The target is 3-dehydroquinate dehydratase: MNHKVLLINGPNLNLLGRREPSVYGHQTLADIVAQLNEQAQAAGVQLEHIQSNAEFELINAIHATDAQMIIINPAAFTHTSVALRDALLGVDIPFYEVHLSNVHAREPFRHHSYLSDKAIGVICGFGAQGYEFALTAAIKRLKSAT

The starting binder is a 78-residue miniprotein: SKEEEMMDELMDELRPMAEEVAKEMAEREKELRAMLGEKEKDEDEDEEIVYVPKQTRSPKGGGKLILTLTPTRRKKKQ

This is the structural model for those sequences.
Amino acid sequence: MNHKVLLINGPNLNLLGRREPSVYGHQTLADIVAQLNEQAQAAGVQLEHIQSNAEFELINAIHATDAQMIIINPAAFTHTSVALRDALLGVDIPFYEVHLSNVHAREPFRHHSYLSDKAIGVICGFGAQGYEFALTAAIKRLKSAT
Amino acid sequence: SKEEEMMDELMDELRPMAEEVAKEMAEREKELRAMLGEKEKDEDEDEEIVYVPKQTRSPKGGGKLILTLTPTRRKKKQ
Repeated sequence: MNHKVLLINGPNLNLLGRREPSVYGHQTLADIVAQLNEQAQAAGVQLEHIQSNAEFELINAIHATDAQMIIINPAAFTHTSVALRDALLGVDIPFYEVHLSNVHAREPFRHHSYLSDKAIGVICGFGAQGYEFALTAAIKRLKSAT
Repeated sequence: SKEEEMMDELMDELRPMAEEVAKEMAEREKELRAMLGEKEKDEDEDEEIVYVPKQTRSPKGGGKLILTLTPTRRKKKQ
């Protein structure tokens, strides 16, 4: 009943619905978050959300959260941010890593993630539905814990 | 183990959902190509692009969920 998930979206994800619709689809980030809120509410789970292009804002949100689970689409910070990785490890909250596209089918510099070795799950290439899959996993894990 | 049972149930729940998304992505791509007026390549007319979900987990209990969707070329069935 008091379960909380923090959804984190990194840089440029505020442009969803406007950019490369054949890759990312037509849903805006607001559309996606609204659907995830409905899913969470139906399961009795509280969902909080932040999107930022500023690395420090994401780090500070991670530091401040009282959520038991994190779902993170780090966008470009996936491939560059030791600081974001260290923030996640420092709070010791289990997290799922999500990418809309299959980063392993793209440029070589997208093949490495600073988060994947520590994530409890990685979901790539399902577009916006990848968030739904991650939230399904988070809810099931939260409800199975006693 | 209870963690292994939870993961099995999760993977069973996600598999049909991932397969449905794969079908929708293939249909969306075909529709977009038609809208843009693109034509199939002559030498590849008997092939199609399908999306194949891959779902794995670590062999250890409570392991990592890995779920990916990749476009794949496949020969069309007659």

The site combines the target's helix around Phe133 and Lys140, its strand from Gly121 to Cys124, and nearby loops bearing Ser22, Asn102 and Phe126. The binder lays a long helix across this surface and pairs its second strand with the target's. All structures and outcomes here come from computation, and no affinity has been measured. Each trial is compared with the reference, the best design so far.

Binder residues Ala34, in the helix, and Gln55, in the first strand, make no lasting target contact. With Ala34Gly + Gln55Leu, how would the binder fare? Likely better, and this becomes the reference. Neither new residue engages the target. Binder Glu9 gains contact with target Lys140 while binder Leu32 leaves target Ser22, which does not clearly explain the gain.

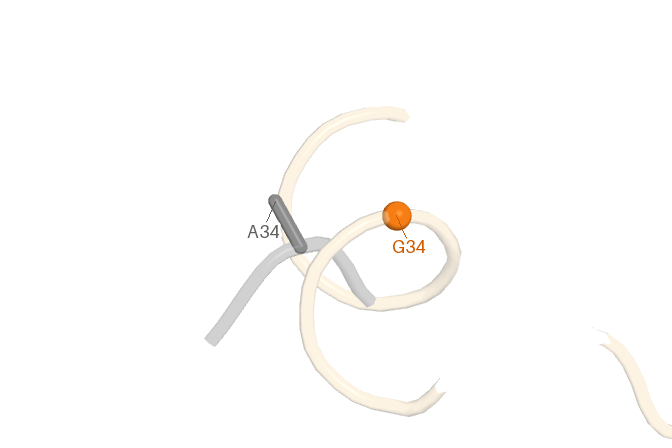
Ala34Gly has no target residue close enough to draw; close-ups show old side chains in gray, new ones in orange and target residues in blue. Throughout, dashed lines are the polar contacts of just the one model drawn; the text follows the consensus of the predictions, so the two can differ.

Binder Glu3 forms a salt bridge with target Arg141. In the second strand, Thr68 only grazes the target, while Leu69 makes backbone bonds to target Asn102 and Cys124 and rests on Gly125 and Phe126. Is Glu3Thr + Thr68Phe + Leu69Tyr bad news for predicted binding? Yes, very bad: no reliable complex emerges. Two adjacent rings may crowd the strand, though the lost salt bridge could also matter.

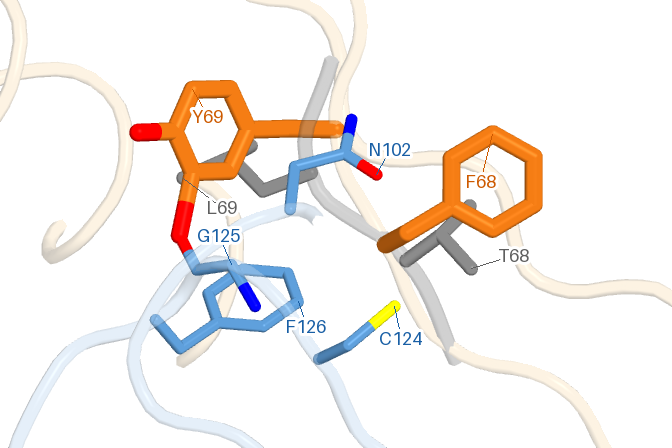
Thr68Phe and Leu69Tyr with target Asn102, Cys124, Gly125 and Phe126.

Binder Leu65 and Leu67 pair by backbone with target Ile120, Val122 and Cys124, and Leu67 nestles against target Ile123, Phe126 and Phe133. Binder Thr68 is peripheral and Glu29 is free of the target. What is the verdict on Glu29Asp + Leu65Gly + Leu67Val + Thr68Lys? Strongly unfavourable, with no dependable binding mode predicted. Glycine may loosen the strand, and valine may underfill the hydrophobic patch.

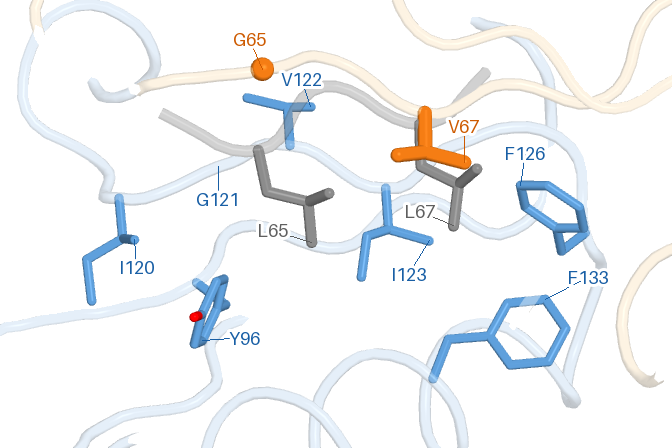
Leu65Gly and Leu67Val with target Ile120 to Ile123, Phe126 and Phe133.

Binder Leu10 lies against target Thr136, Ala137 and Lys140, and binder Ile66 against target Val122. Glu3 supplies its salt bridge and Leu69 its strand contacts. How would a binder carrying Glu3Gly + Leu10Phe + Ile66Leu + Leu69Gly compare? Likely far worse, as it cannot be placed with confidence. Four contact positions change together, so none can take the blame alone.

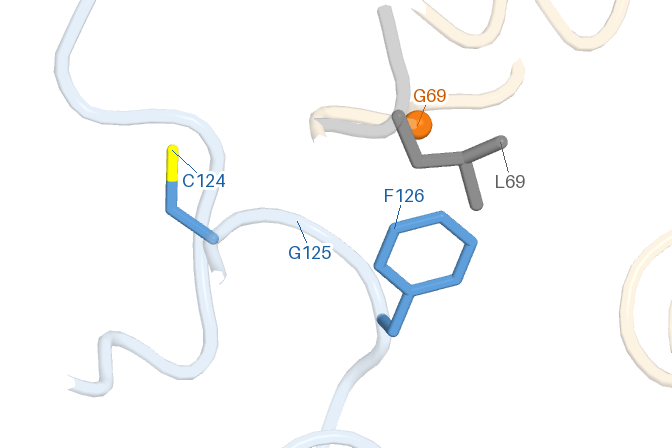
Leu69Gly with target Cys124, Gly125 and Phe126.

In the binder's helix, Met25 touches target Phe126, while first-strand Tyr51 and Leu55 have no steady partner on the target. Does Met25Phe + Tyr51Phe + Leu55Ile spell trouble for predicted binding? No, it is good news, and all three changes enter the reference. Phe25 keeps the same partner, the other two stay clear, and binder Glu9 loses target Lys140. Aromatic packing might help, but these contacts leave the gain unexplained.

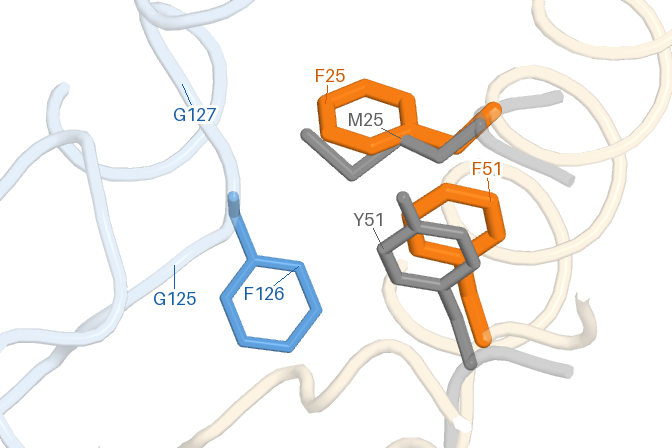
Met25Phe and Tyr51Phe with target Gly125, Phe126 and Gly127.

Binder Ala18, in the helix, and Leu69, in the strand, both lean on target Phe126. What is the verdict on Ala18Trp + Leu69Val? Very unfavourable: the prediction finds no convincing complex. Tryptophan may be too large for alanine's space, and valine, which branches close to the backbone, may fit poorly.

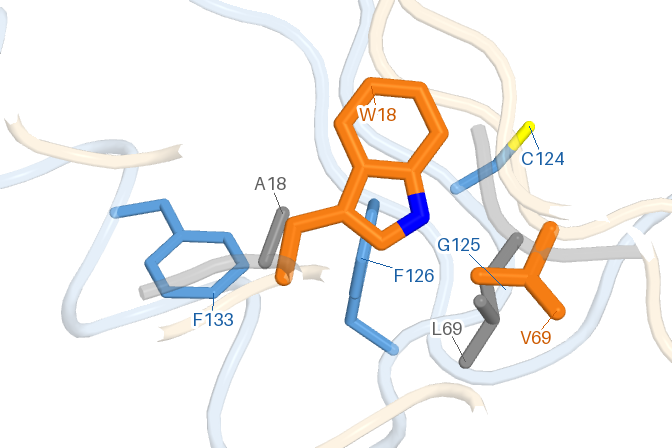
Ala18Trp and Leu69Val with target Cys124, Gly125, Phe126 and Phe133.

Binder Met6 meets target Lys140, Arg141 and Ser144, while binder Leu65 and Leu67 hold the strand pairing. Were the binder to carry Met6Phe + Leu65Ala + Leu67Tyr, how would it fare? Likely far worse, with its placement uncertain. Tyrosine may be too bulky and polar for Leu67's hydrophobic niche, though the other changes could contribute.

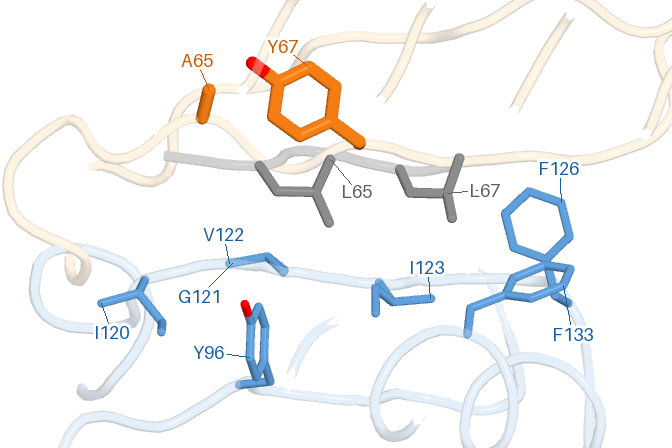
Leu65Ala and Leu67Tyr, overlaid on the earlier pose, with target Ile120 to Ile123, Phe126 and Phe133.

Binder Phe25 rests on target Phe126, and binder Arg28, a helical turn away, brushes target Ser22 and Gly25. Is Phe25Tyr + Arg28Ile bad news? No, neither good nor bad in the prediction, so the reference stays. Tyr25 adds contact with target Val23 and Tyr24 and hydrogen bonds to the backbone of target Phe126 and Gly127. Binder Ile28, Glu29 and Leu32 also reach the target's loop around Ser22. More contacts need not mean a better design.

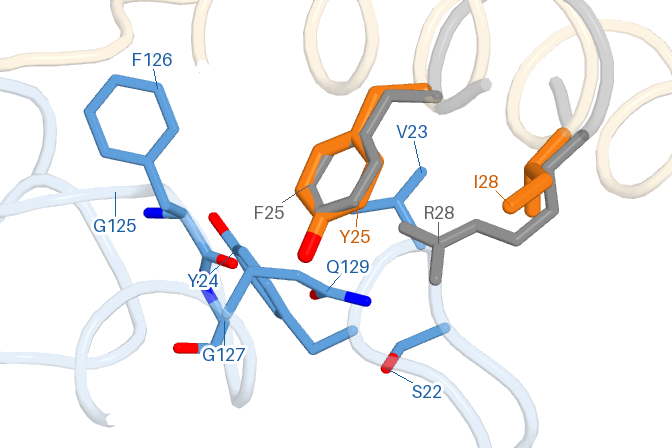
Phe25Tyr and Arg28Ile with target Ser22 to Tyr24, Phe126 and Gly127.

Binder Phe25 sits on target Phe126, and first-strand Lys54 has no regular target contact. What is the verdict on Phe25Met + Lys54Arg? Neutral: predicted binding is about unchanged. Methionine covers the same target residue and Arg54 stays away, suggesting that the ring alone does not account for the earlier gain.

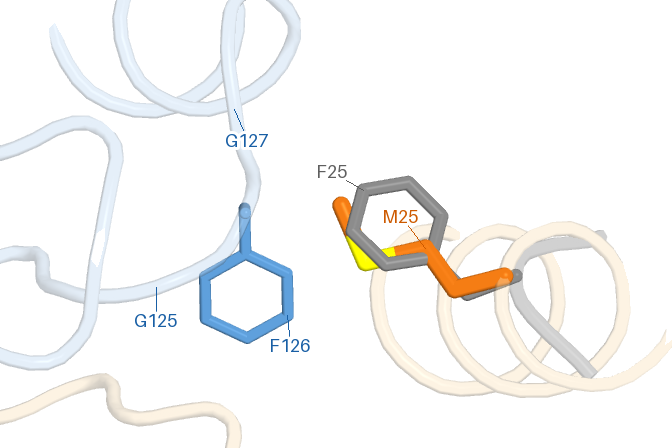
Phe25Met with target Gly125, Phe126 and Gly127.

Along the binder's helix, Leu14 touches target Phe133 and Thr136, and Ala18 touches target Phe126. How would Leu14Val + Ala18Trp fare? Likely far worse, with no trustworthy complex. Ala18Trp now features in two collapses, hinting at a cramped position, although valine also shortens a hydrophobic contact and suits helices less well.

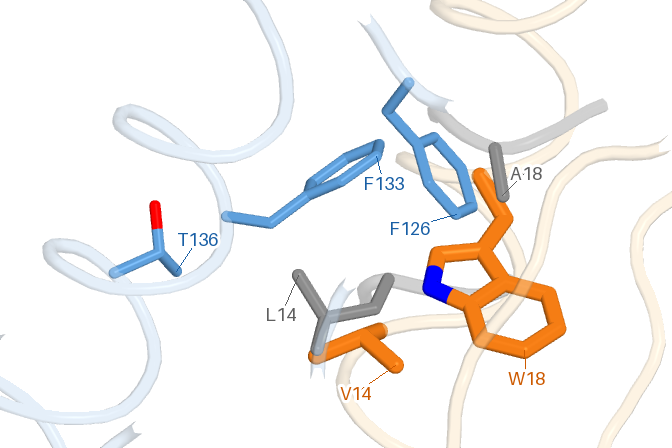
Leu14Val and Ala18Trp with target Phe126, Phe133 and Thr136.

Binder Ala18, Phe25 and Leu67 surround target Phe126, and binder Leu65 pairs with the target's strand. Is Ala18Glu + Phe25Asp + Leu65Tyr + Leu67His bad news for predicted binding? Yes, severely so, and no arrangement is credible. Burying two acids and a histidine against a hydrophobic surface is probably costly.

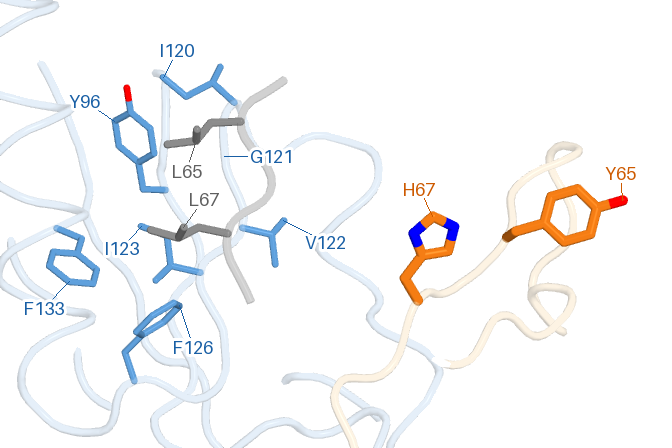
Leu65Tyr and Leu67His, overlaid on the earlier pose, with target Ile120 to Ile123, Phe126 and Phe133.

Binder Lys64, in the second strand, touches target Ile120 and bonds to the backbone of target Ser116. Binder Leu69 lies along target Cys124 to Phe126, while helical Ala26 and Glu29 lack steady contacts. What is the verdict on Ala26Ser + Glu29Tyr + Lys64Thr + Leu69Asn? Favourable: predicted binding improves, giving a new reference. Thr64 bonds to the backbone of target Ala119 and touches Ile120 and Gly121. Asn69, shaped much like leucine, keeps the old contacts and adds a hydrogen bond to the backbone of target Gly125. Ser26 stays clear and Tyr29 skims target Val23, while binder Phe25, Arg28 and Leu32 gain contacts with that loop. Short polar side chains plausibly suit the exposed backbone beside the strand, but no change is tested alone.

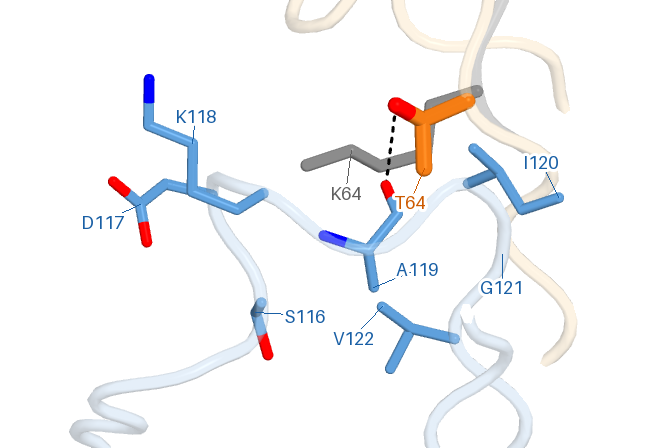
Lys64Thr with target Ser116 to Val122.

Binder Phe25 now spans target Val23, Tyr24, Phe126 and Gly127. In the second strand, Gly63 has no steady contact and Thr68 only light ones. How would the binder do with Phe25Pro + Gly63Tyr + Thr68Ser? Likely far worse. Pro25 loses the target, Ser68 merely grazes it, and the strand slips by two residues, with Tyr63 taking over Leu65's backbone bonds. The helix also loses contacts with target Thr136 and Lys140. Proline probably distorts the helix, though the strand changes may contribute.

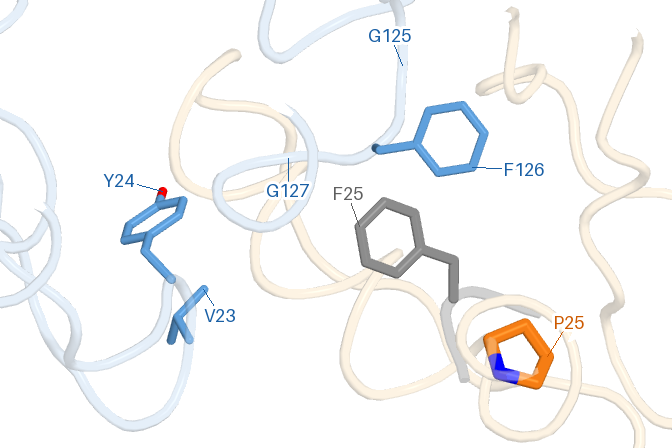
Phe25Pro with target Val23, Tyr24 and Gly125 to Gly127.

Binder Met6 lies against target Lys140, Arg141 and Ser144, and binder Leu65 pairs with target Ile120 and Val122. Does Met6Gln + Leu65Val bode ill for predicted binding? Yes, it is worse. Val65 preserves the pairing, but Gln6 makes only glancing contact. The salt bridges from binder Glu3 and Glu9 to target Arg141 and Lys140 vanish, as does binder Leu10's contact with target Thr136. Methionine may anchor this end of the helix.

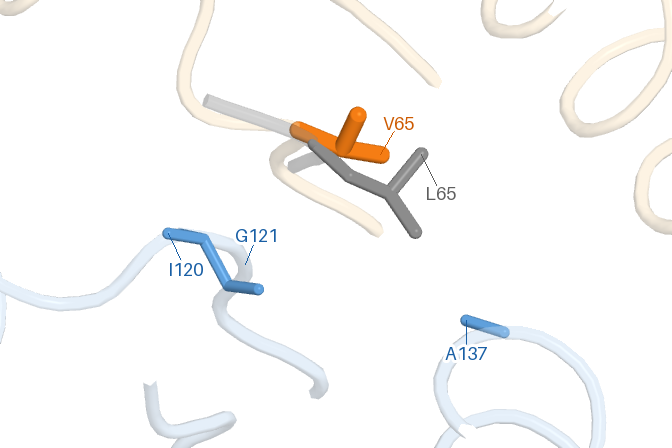
Leu65Val with target Ile120, Gly121 and Ala137.

In the binder's helix, Met17 touches target Glu132 and Phe133, and Val21 touches target Phe126 and Gln129; loop residue Glu40 touches neither region. What is the verdict on Met17Arg + Val21Ala + Glu40Asp? Neutral, with predicted binding much the same. Arg17 keeps target Phe133, forms a salt bridge with Glu132 and bonds to Thr136. Ala21 loses target Gln129, and Asp40 stays away. Gains and losses may cancel.

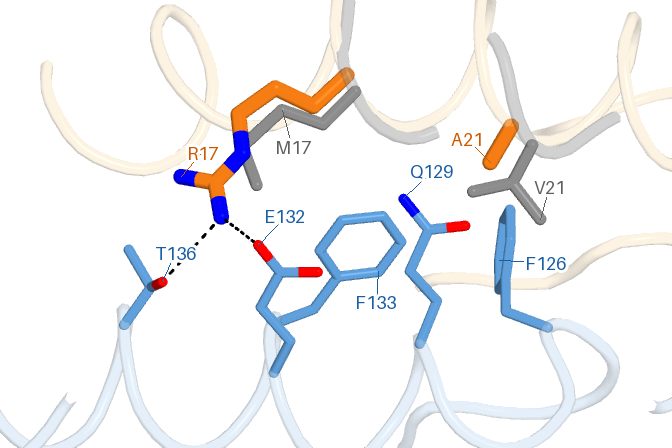
Met17Arg and Val21Ala with target Phe126, Gln129, Glu132, Phe133 and Thr136.

Binder Met17 rests on target Glu132 and Phe133, while second-strand Thr72 has no lasting contact. How would Met17Arg + Thr72Val compare? Likely on par with the reference. Arg17 again pairs with target Glu132, Val72 adds no contact, and binder Glu9 loses its bridge to target Lys140. Even with Val21 intact, arginine brings no evident benefit.

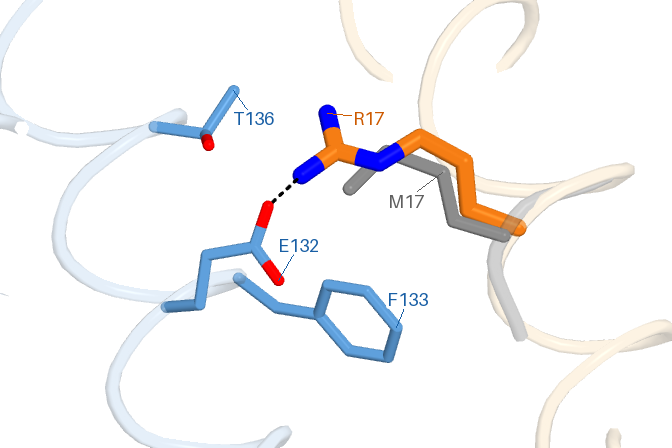
Met17Arg with target Glu132, Phe133 and Thr136.

Binder Met6 and Glu9 engage target Lys140, by packing and by salt bridge respectively, and binder Leu32 and Phe51 touch target Val23. Is Met6Arg + Glu9Leu + Leu32Pro + Phe51Tyr bad news? Yes, predicted binding weakens. Arg6 retains only target Ser144, and the other three lose their contacts. Binder Glu3, Leu10 and Phe25 shed contacts too. Arginine may be repelled by target Lys140 and Arg141, and proline may disrupt the helix.

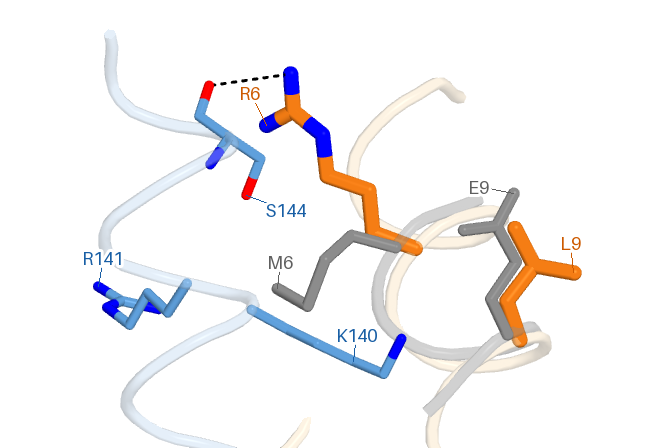
Met6Arg and Glu9Leu with target Lys140, Arg141 and Ser144.

Binder Met17 and Val21 together cover target Phe126, Gln129, Glu132 and Phe133. What is the verdict on Met17Arg + Val21Ala? Neutral: the prediction hardly moves. Arg17 again bonds to target Glu132 and Thr136, and Ala21 keeps only target Phe126. The earlier Glu40Asp therefore seems immaterial.

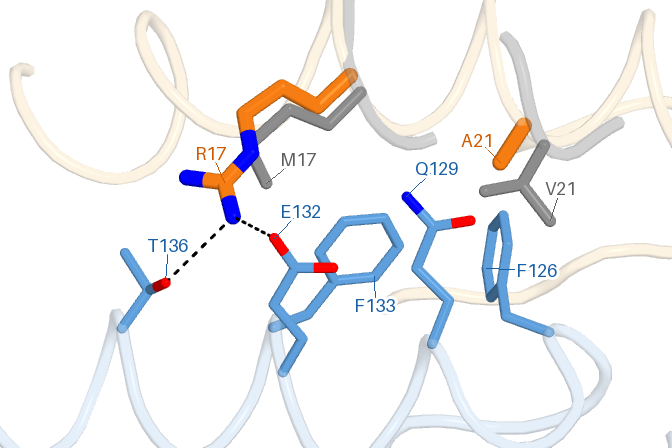
Met17Arg and Val21Ala with target Phe126, Gln129, Glu132, Phe133 and Thr136.

Binder Met17 contacts target Glu132 and Phe133, and Gly62 sits in a binder loop without a steady target partner. With Met17Arg + Gly62Ala, how would the binder fare? Likely level with the reference. Ala62 stays clear, while Arg17 bridges to target Glu132 and still touches Phe133. The salt bridge may only repay the cost of removing water from the charges.

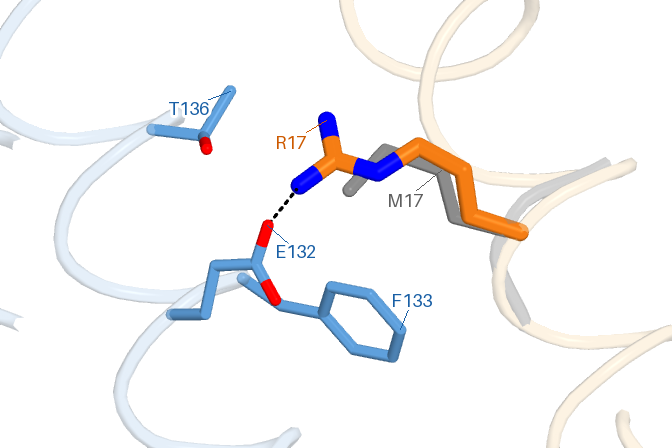
Met17Arg with target Glu132, Phe133 and Thr136.

The best design overall comes from the twelfth trial and has a confidently modelled interface, predicted to be far better than the starting one: SKEEEMMDELMDELRPMAEEVAKEFSERYKELRGMLGEKEKDEDEDEEIVFVPKITRSPKGGGTLILTNTPTRRKKKQ

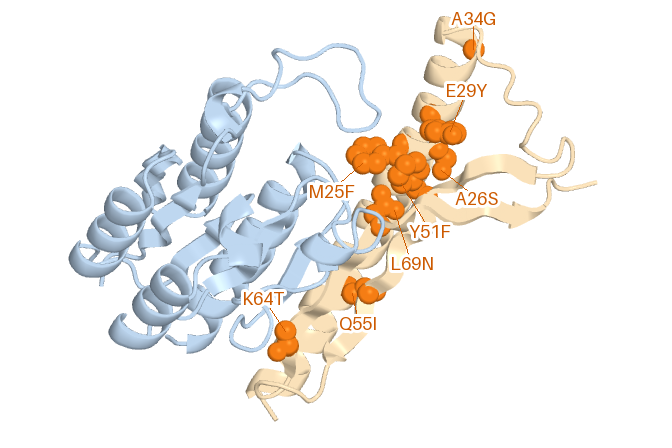
The final complex, with the target pale blue, the binder pale orange and side chains that differ from the start as orange spheres.

The predictions favor a binder whose strand pairs with target Ile120 to Cys124, with leucine at binder position 67 against target Ile123, Phe126 and Phe133. The best design flanks this with short polar Thr64 and Asn69, which bond to target backbone. Its helix offers hydrophobic Met6, Leu10 and Leu14, a small Ala18, and glutamates at 3, 9 and 13 facing target Lys140 and Arg141. Position 25 accepts phenylalanine, tyrosine or methionine over target Phe126, position 17 accepts methionine or arginine, and Leu32 and Phe51 meet target Val23. Although these changes are tested only in combinations, the predictions argue against replacing Leu67, bulk at 18, acids beside target Phe126, polar residues at 6, tyrosine, glycine or valine at 69, and proline within the helix.